Interviewer: The target is a bacterial DUF2853 domain-containing protein: MSNYAESIERFVDNVNTAAIEGLVKHLGIALRNPDSATVAASDESELATIRDGFCAKHLEMGAEEADAAIAKVAETMKHDTAKCRVTFYYLLAEAAGKLEKFA

The starting nanobody, numbered sequentially along the chain, is: QVQLQESGGGLVQAGGSLRLSCAASERSVHFAASGWFRQAPGREREFLAQILWIGGSTYYAESVKDRTTISRDNAKNTVYLEMNNLNADDTGIYFCAAELDLFYFDEDTIDYWGQGTQVTVSS

This is the structural model for those sequences.
């Protein structure tokens, strides 16, 4: 059913499938529409939402740390023209060492 | 400090419509979602509608989706609720809510609440 593990395996060696399921639950209704199921990395407002919400509230990042992490993930996913939001959030959580919070 | 301010409440005749608005009254923040709840007398507060600021997708409680519209005005930083064909069961306090995160719009996850506006539907 899920393409998320396949998408994430392009960037990490050992995908934590429990964490994927936790992130899908976390993102909830946002995954029901293409516009909110993908991340527009060129949209500063959208990235600020990720910084101030997910990064601040659940990854416990300060704004400067979150901006740097978001920029890194966007660069990692630069060849994905439609950047999957689950994959984007997974890579952020992994970078923060907080992936287990979602498992 | 962000504060949400509802307006548009009051007395409405049965069969009529309401249009509520909710504006952030101070420095703007980057909300992920905004929405509306209501609380009828003697009942628990219930979710009505949600709009995502990213993409503008809307979601509605099943009980009201056929007669309810949530919308937004980005220029005014304002969210609106329209509800048609009102009846006495629609009487209650209507609350604006906003959230910094993209997940189910649940009472436990709401970051900002308005003070509420009374809507009374007369027969």
């Amino acid at each position: 059913m899920s393409n998320y593990a396949e998408s994430i395996e392009r960037f990490v060696d050992n995908v934590n499938t429990a964490a994927i399921e936790g992130l899908v639950k976390h993102l909830g209704i946002a995954l029901r529409n293409p516009d909110s199921a993908t991340v527009a990395a060129s949209d500063e407002s959208e990235l600020a939402t990720i910084r101030d919400g997910f990064c601040a509230k659940h990854l416990e990042m300060g704004a400067e740390e979150a901006d740097a992490a978001i920029a890194k993930v966007a660069e990692t996913m630069k060849h994905d023209t439609a950047k999957c939001r689950v994959t984007f959030y997974y890579l952020l959580a992994e970078a923060a060492g907080k992936l287990e919070k979602f498992a | 400090q962000v504060q949400l301010q509802e307006s548009g409440g009051g007395l409405v005749q049965a069969g009529g419509s309401l249009r509520l608005s909710c504006a952030a009254s101070e420095r703007s923040v980057h909300f992920a979602a905004s929405g509306w709840f209501r609380q009828a007398p003697g009942r628990e507060r219930e979710f009505l509608a949600q709009i995502l600021w990213i993409g503008g997708s809307t979601y509605y409680a099943e009980s009201v989706k056929d007669r309810t519209t949530i919308s937004r005005d980005n220029a005014k930083n304002t969210v609106y609720l329209e509800m048609n064909n009102l009846n006495a069961d629609d009487t209650g306090i209507y609350f604006c809510a906003a959230e910094l995160d993209l997940f189910y719009f649940d009472e436990d996850t709401i970051d900002y609440w308005g003070q509420g506006t009374q809507v009374t539907v007369s027969s």

Designer: Every structure and outcome here is computed rather than measured, with each effect coming from a comparison of predicted interfaces.

Interviewer: Is the binder weaker or stronger with Y104Q?

Designer: Stronger, by prediction. In CDR3, tyrosine rests against the target's G28, whereas glutamine hydrogen bonds to the backbone of the target's K25. Binder D101 and D111 also gain packing against target F54 and K57, respectively. A slimmer side chain may let the loop settle better. This becomes the working design.

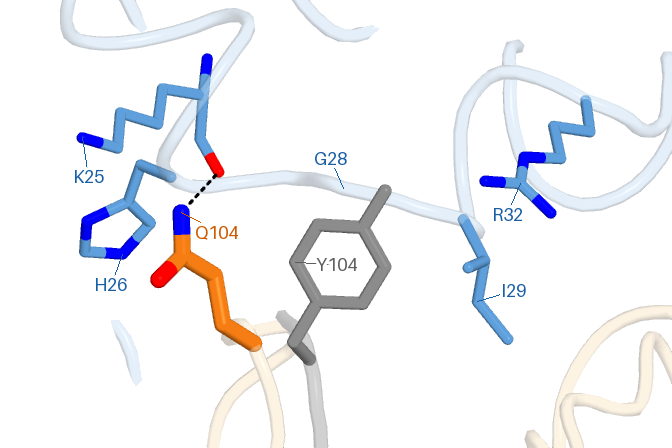
Y104Q near target K25, H26 and G28, with the old side chain gray, the new one orange and target residues blue. These views use one predicted model apiece and draw its polar contacts as dashes; the description keeps to bonds found in a majority of the models.

Interviewer: What does T109E do to affinity for the target?

Designer: Nothing meaningful; predicted affinity holds steady. This CDR3 residue hydrogen bonds to the target's K57 through its backbone, which glutamate does just as threonine does. The added charge finds no salt bridge, and the working design stays as it is.

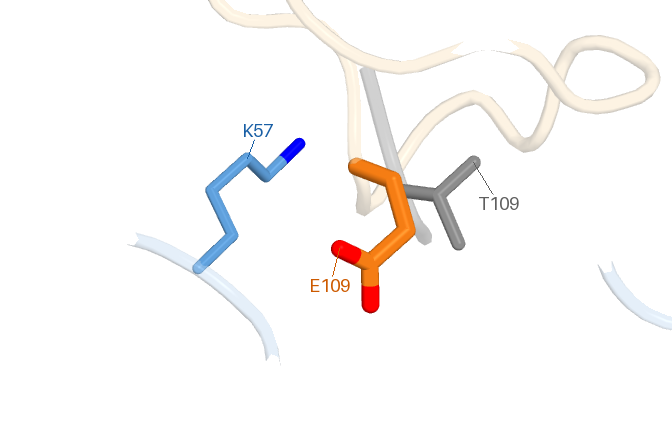
T109E beside target K57.

Interviewer: Does S57T strengthen or weaken the complex?

Designer: Neither, in the model. This CDR2 serine only grazes target N33 and S36. Threonine also brushes target I29, but such glancing contact probably buries too little surface to matter. Serine stays.

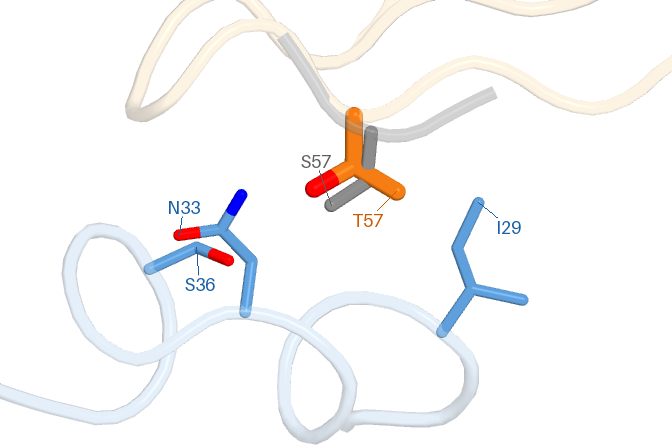
S57T with target I29, N33 and S36.

Interviewer: Does L100H disrupt association with the target?

Designer: No, predicted association is unaffected. The CDR3 leucine skims target T49, D52, G53 and K57, while histidine packs against D52. Binder I54 and G55 gain contacts, but binder D101 loses its hydrogen bond to the backbone of target F54. These shifts may cancel, and the mutation is set aside.

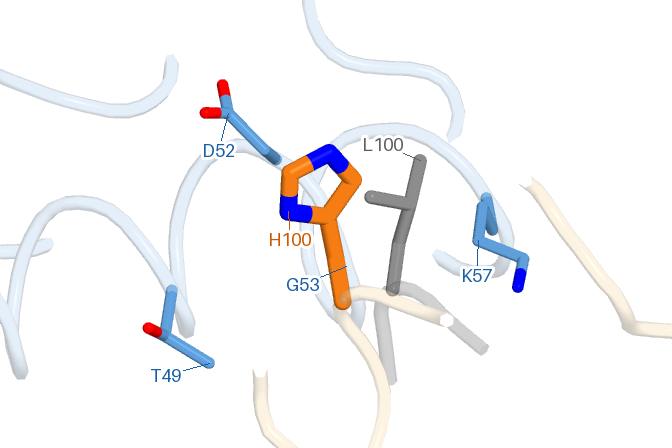
L100H with target T49, D52, G53 and K57.

Interviewer: Weaker or stronger with F103Q?

Designer: Neither, as predicted. Both side chains lie against the target's H26, and glutamine adds hydrogen bonds to target K57 and H58. Polar groups must shed water to make such bonds, which could explain the lack of net gain. CDR3 keeps its phenylalanine.

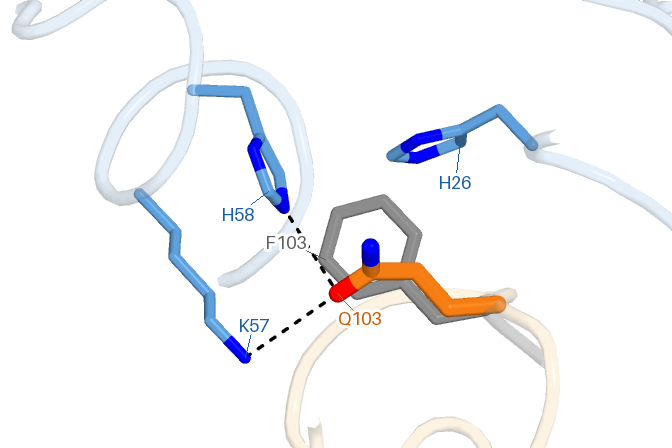
F103Q with target H26, K57 and H58.

Interviewer: How does A32T affect affinity?

Designer: It lowers predicted affinity sharply. The CDR1 alanine makes only faint contact with target T49, and with threonine the model cannot place the binder reliably. That leaves no new contacts to interpret, though a side chain branching so near the backbone may crowd the site or distort the loop. Alanine stays.

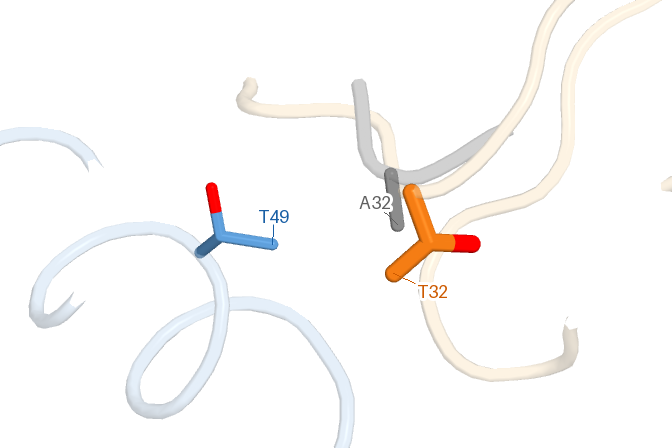
A32T near target T49.

Interviewer: Does I54Y strengthen or weaken the complex?

Designer: It weakens the modelled complex. The CDR2 isoleucine nestles against target S36 and E46, while the tyrosine design has no trustworthy binding position. The large, rigid ring may not fit there, although no contacts confirm that. The mutation is dropped.

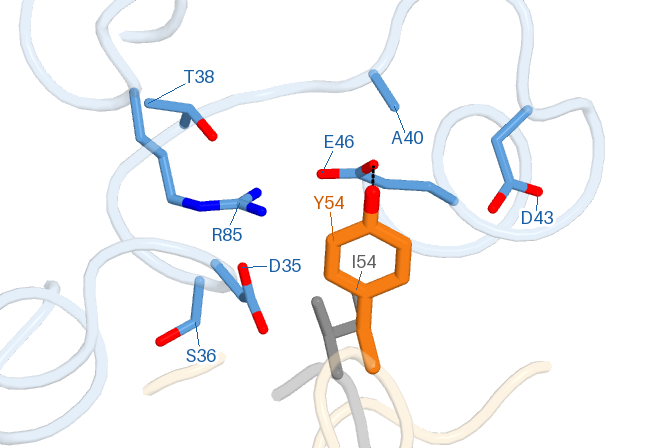
I54Y with nearby target residues, including D35, S36 and E46.

Interviewer: Is association disrupted by T58V?

Designer: No, it is predicted to be unaffected. Neither threonine nor the similarly shaped valine makes lasting contact with the target from this CDR2 position, so the hydroxyl seems to matter little. The working design still carries only Y104Q.

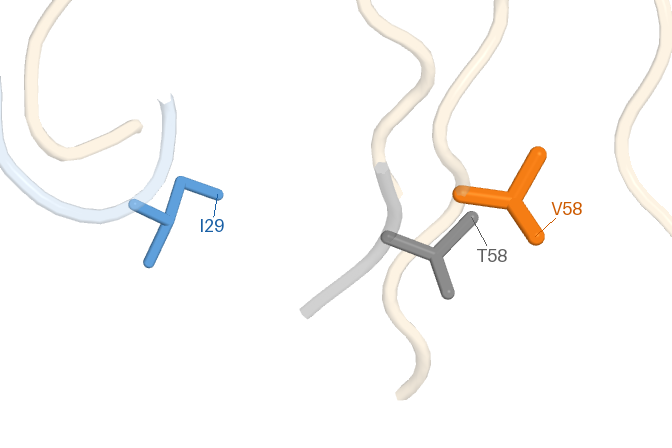
T58V with target I29.

Interviewer: Is the binder with E99K weaker or stronger?

Designer: Much stronger, by prediction. The CDR3 glutamate hardly meets the target's K57, and lysine puts a like charge near it, which would ordinarily repel. The gains appear elsewhere. Binder D101 gives up its contacts with target F54 to pack against target K57 and form a salt bridge with it, and binder G55 gains a backbone hydrogen bond to target N33. Removing a nearby negative charge may free D101 to take that position. E99K joins Y104Q in the working design.

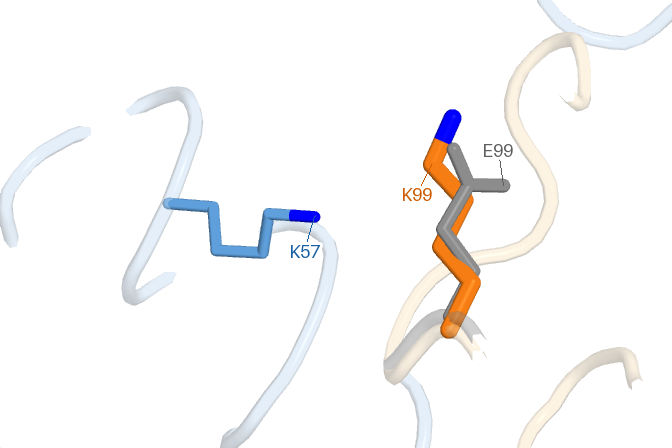
E99K beside target K57.

Interviewer: What does A32E do to affinity?

Designer: It lowers it, in the prediction. Glutamate packs against target T49 and hydrogen bonds to it, far more contact than alanine makes, but binder G55 loses its bond to target N33. Since threonine also fares badly here, I infer that there is little room for anything beyond alanine, which stays.

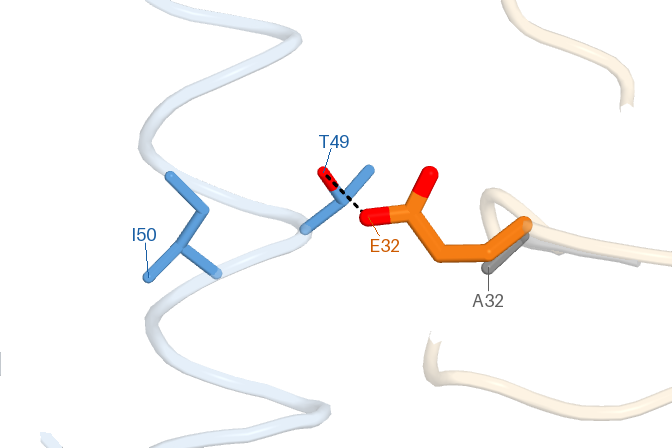
A32E with target T49 and I50.

Interviewer: Does Q104I strengthen or weaken the complex?

Designer: It does neither in the model. In the current working design, Q104 packs against target H26, and their backbones share a hydrogen bond. Isoleucine preserves both interactions, suggesting that glutamine's amide is dispensable. With nothing gained, glutamine stays.

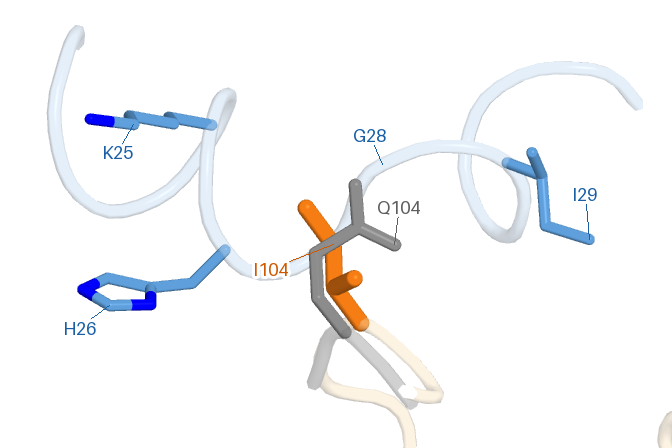
Q104I with target K25, H26, G28 and I29.

Interviewer: Does I54L disrupt association?

Designer: No, computed association is about the same. Leucine covers target D35, S36 and E46, as isoleucine now does. Binder Y59 gains a hydrogen bond to the backbone of target I29, while binder L52 loses its packing on I29 and G55 its bond to target N33. The site seems to accept either medium-sized aliphatic residue, and isoleucine is kept.

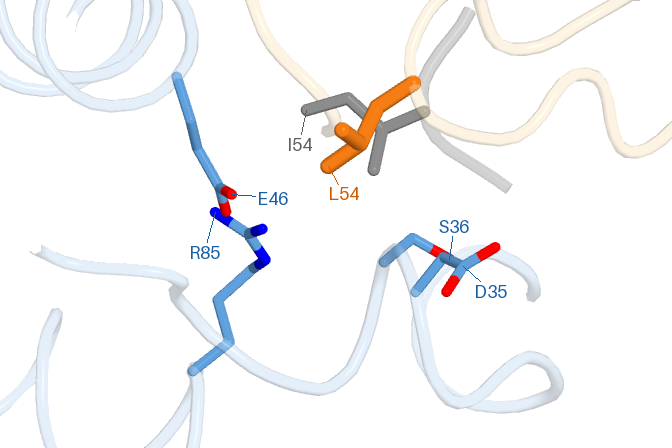
I54L with target D35, S36, E46 and R85.

Interviewer: Weaker or stronger with the binder mutation S57K?

Designer: Neither, by prediction. Lysine leans on target N33, which serine only brushes, but binder L52 and G55 again lose their contacts with target I29 and N33. The trade looks even, so serine stays.

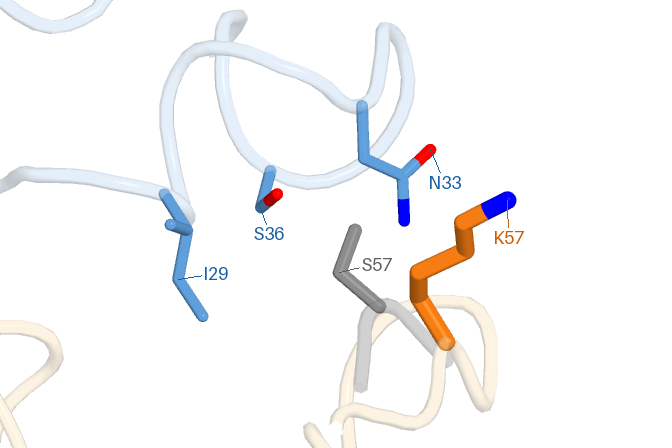
Binder S57K with target I29, N33 and S36.

Interviewer: What happens to affinity with Q104L?

Designer: Predicted affinity holds steady. Like glutamine, leucine packs against target H26 and keeps the hydrogen bond between the backbones. Extra hydrophobic character apparently earns nothing here, and the working design is unchanged.

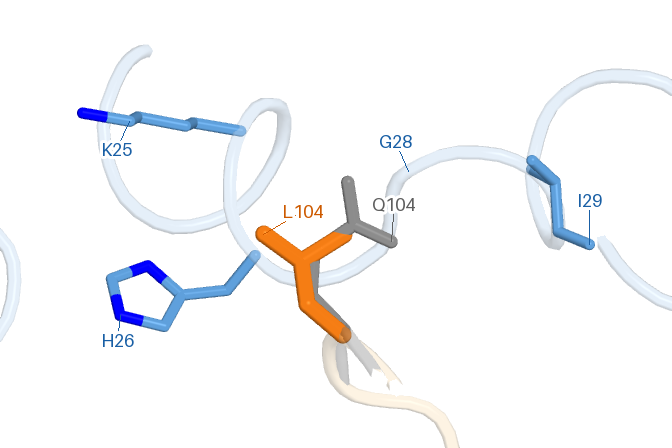
Q104L with target K25, H26, G28 and I29.

Interviewer: And does Q104P strengthen or weaken the complex?

Designer: Neither, as modelled. Proline, which has no backbone NH, loses the hydrogen bond to target H26 but still packs against it. Binder L102 picks up target L27, while binder F103 loses target Y89. Even that hydrogen bond seems expendable, so the earlier gain may owe more to removing tyrosine than to adding glutamine. Proline is not adopted.

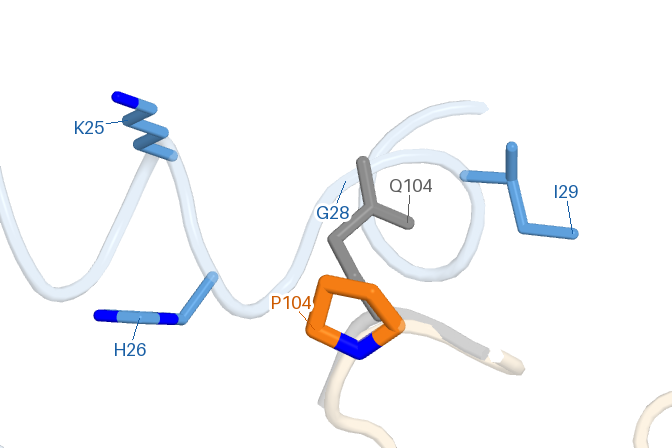
Q104P with target K25, H26, G28 and I29.

Interviewer: Does D111L disrupt association with the target?

Designer: Yes, predicted association is disrupted. The CDR3 aspartate packs against target K57 and forms a salt bridge with it, whereas uncharged leucine makes no consistent contact. Binder D101 also loses its packing and salt bridge with that lysine, and binder K99 is no longer close to it. D111 probably helps hold the lysine where D101 can reach it, and it is retained.

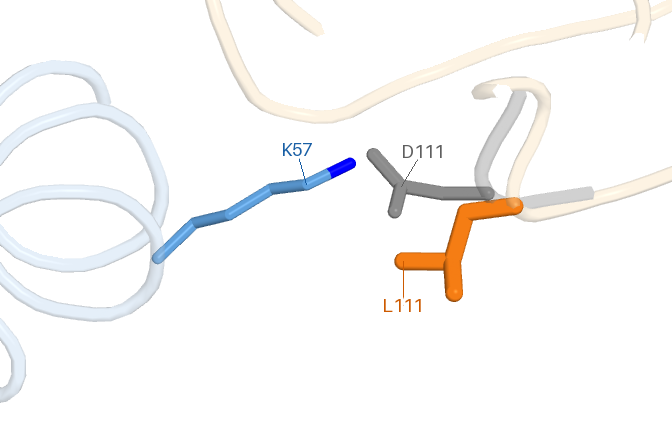
D111L beside target K57.

Interviewer: Which design is best overall?

Designer: The one with Y104Q+E99K, which has a confidently modelled interface and is predicted to bind far better than the starting nanobody. Its sequence is: QVQLQESGGGLVQAGGSLRLSCAASERSVHFAASGWFRQAPGREREFLAQILWIGGSTYYAESVKDRTTISRDNAKNTVYLEMNNLNADDTGIYFCAAKLDLFQFDEDTIDYWGQGTQVTVSS

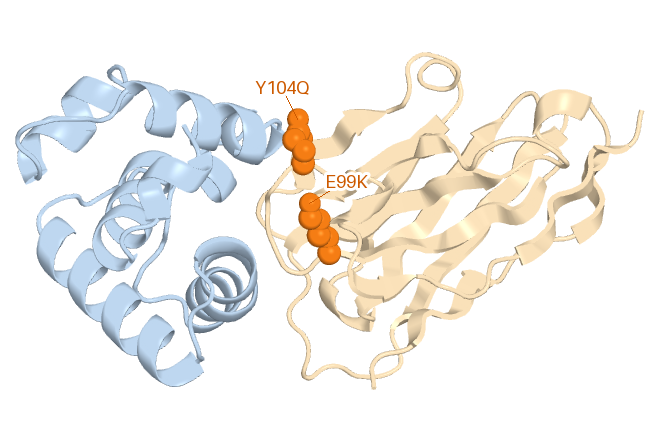
The whole final complex, with the target pale blue, the binder pale orange and the side chains that differ from the start as orange spheres.

Interviewer: What does this target want from a binder?

Designer: The predictions favor acidic side chains at binder positions 101 and 111, both paired with target K57, along with lysine over glutamate at binder position 99. Binder F103 lies against target H26, L27, F54, H58, Y89 and F102, though glutamine is tolerated there in an earlier design. Binder position 104 packs against target H26 and accepts glutamine, isoleucine, leucine or proline.

In CDR2, they favor isoleucine or leucine at position 54, against target D35, S36 and E46. Further packing comes from binder L52 on target I29 and A30, binder L102 on target A30 and R85, and binder H30 on target S45 and A48, though no mutation tests these. Binder positions 57, 58, 100 and 109 are indifferent to the changes tried.

The predictions argue against enlarging the binder's A32, placing tyrosine at its positions 54 or 104, or giving up the negative charge at its position 111.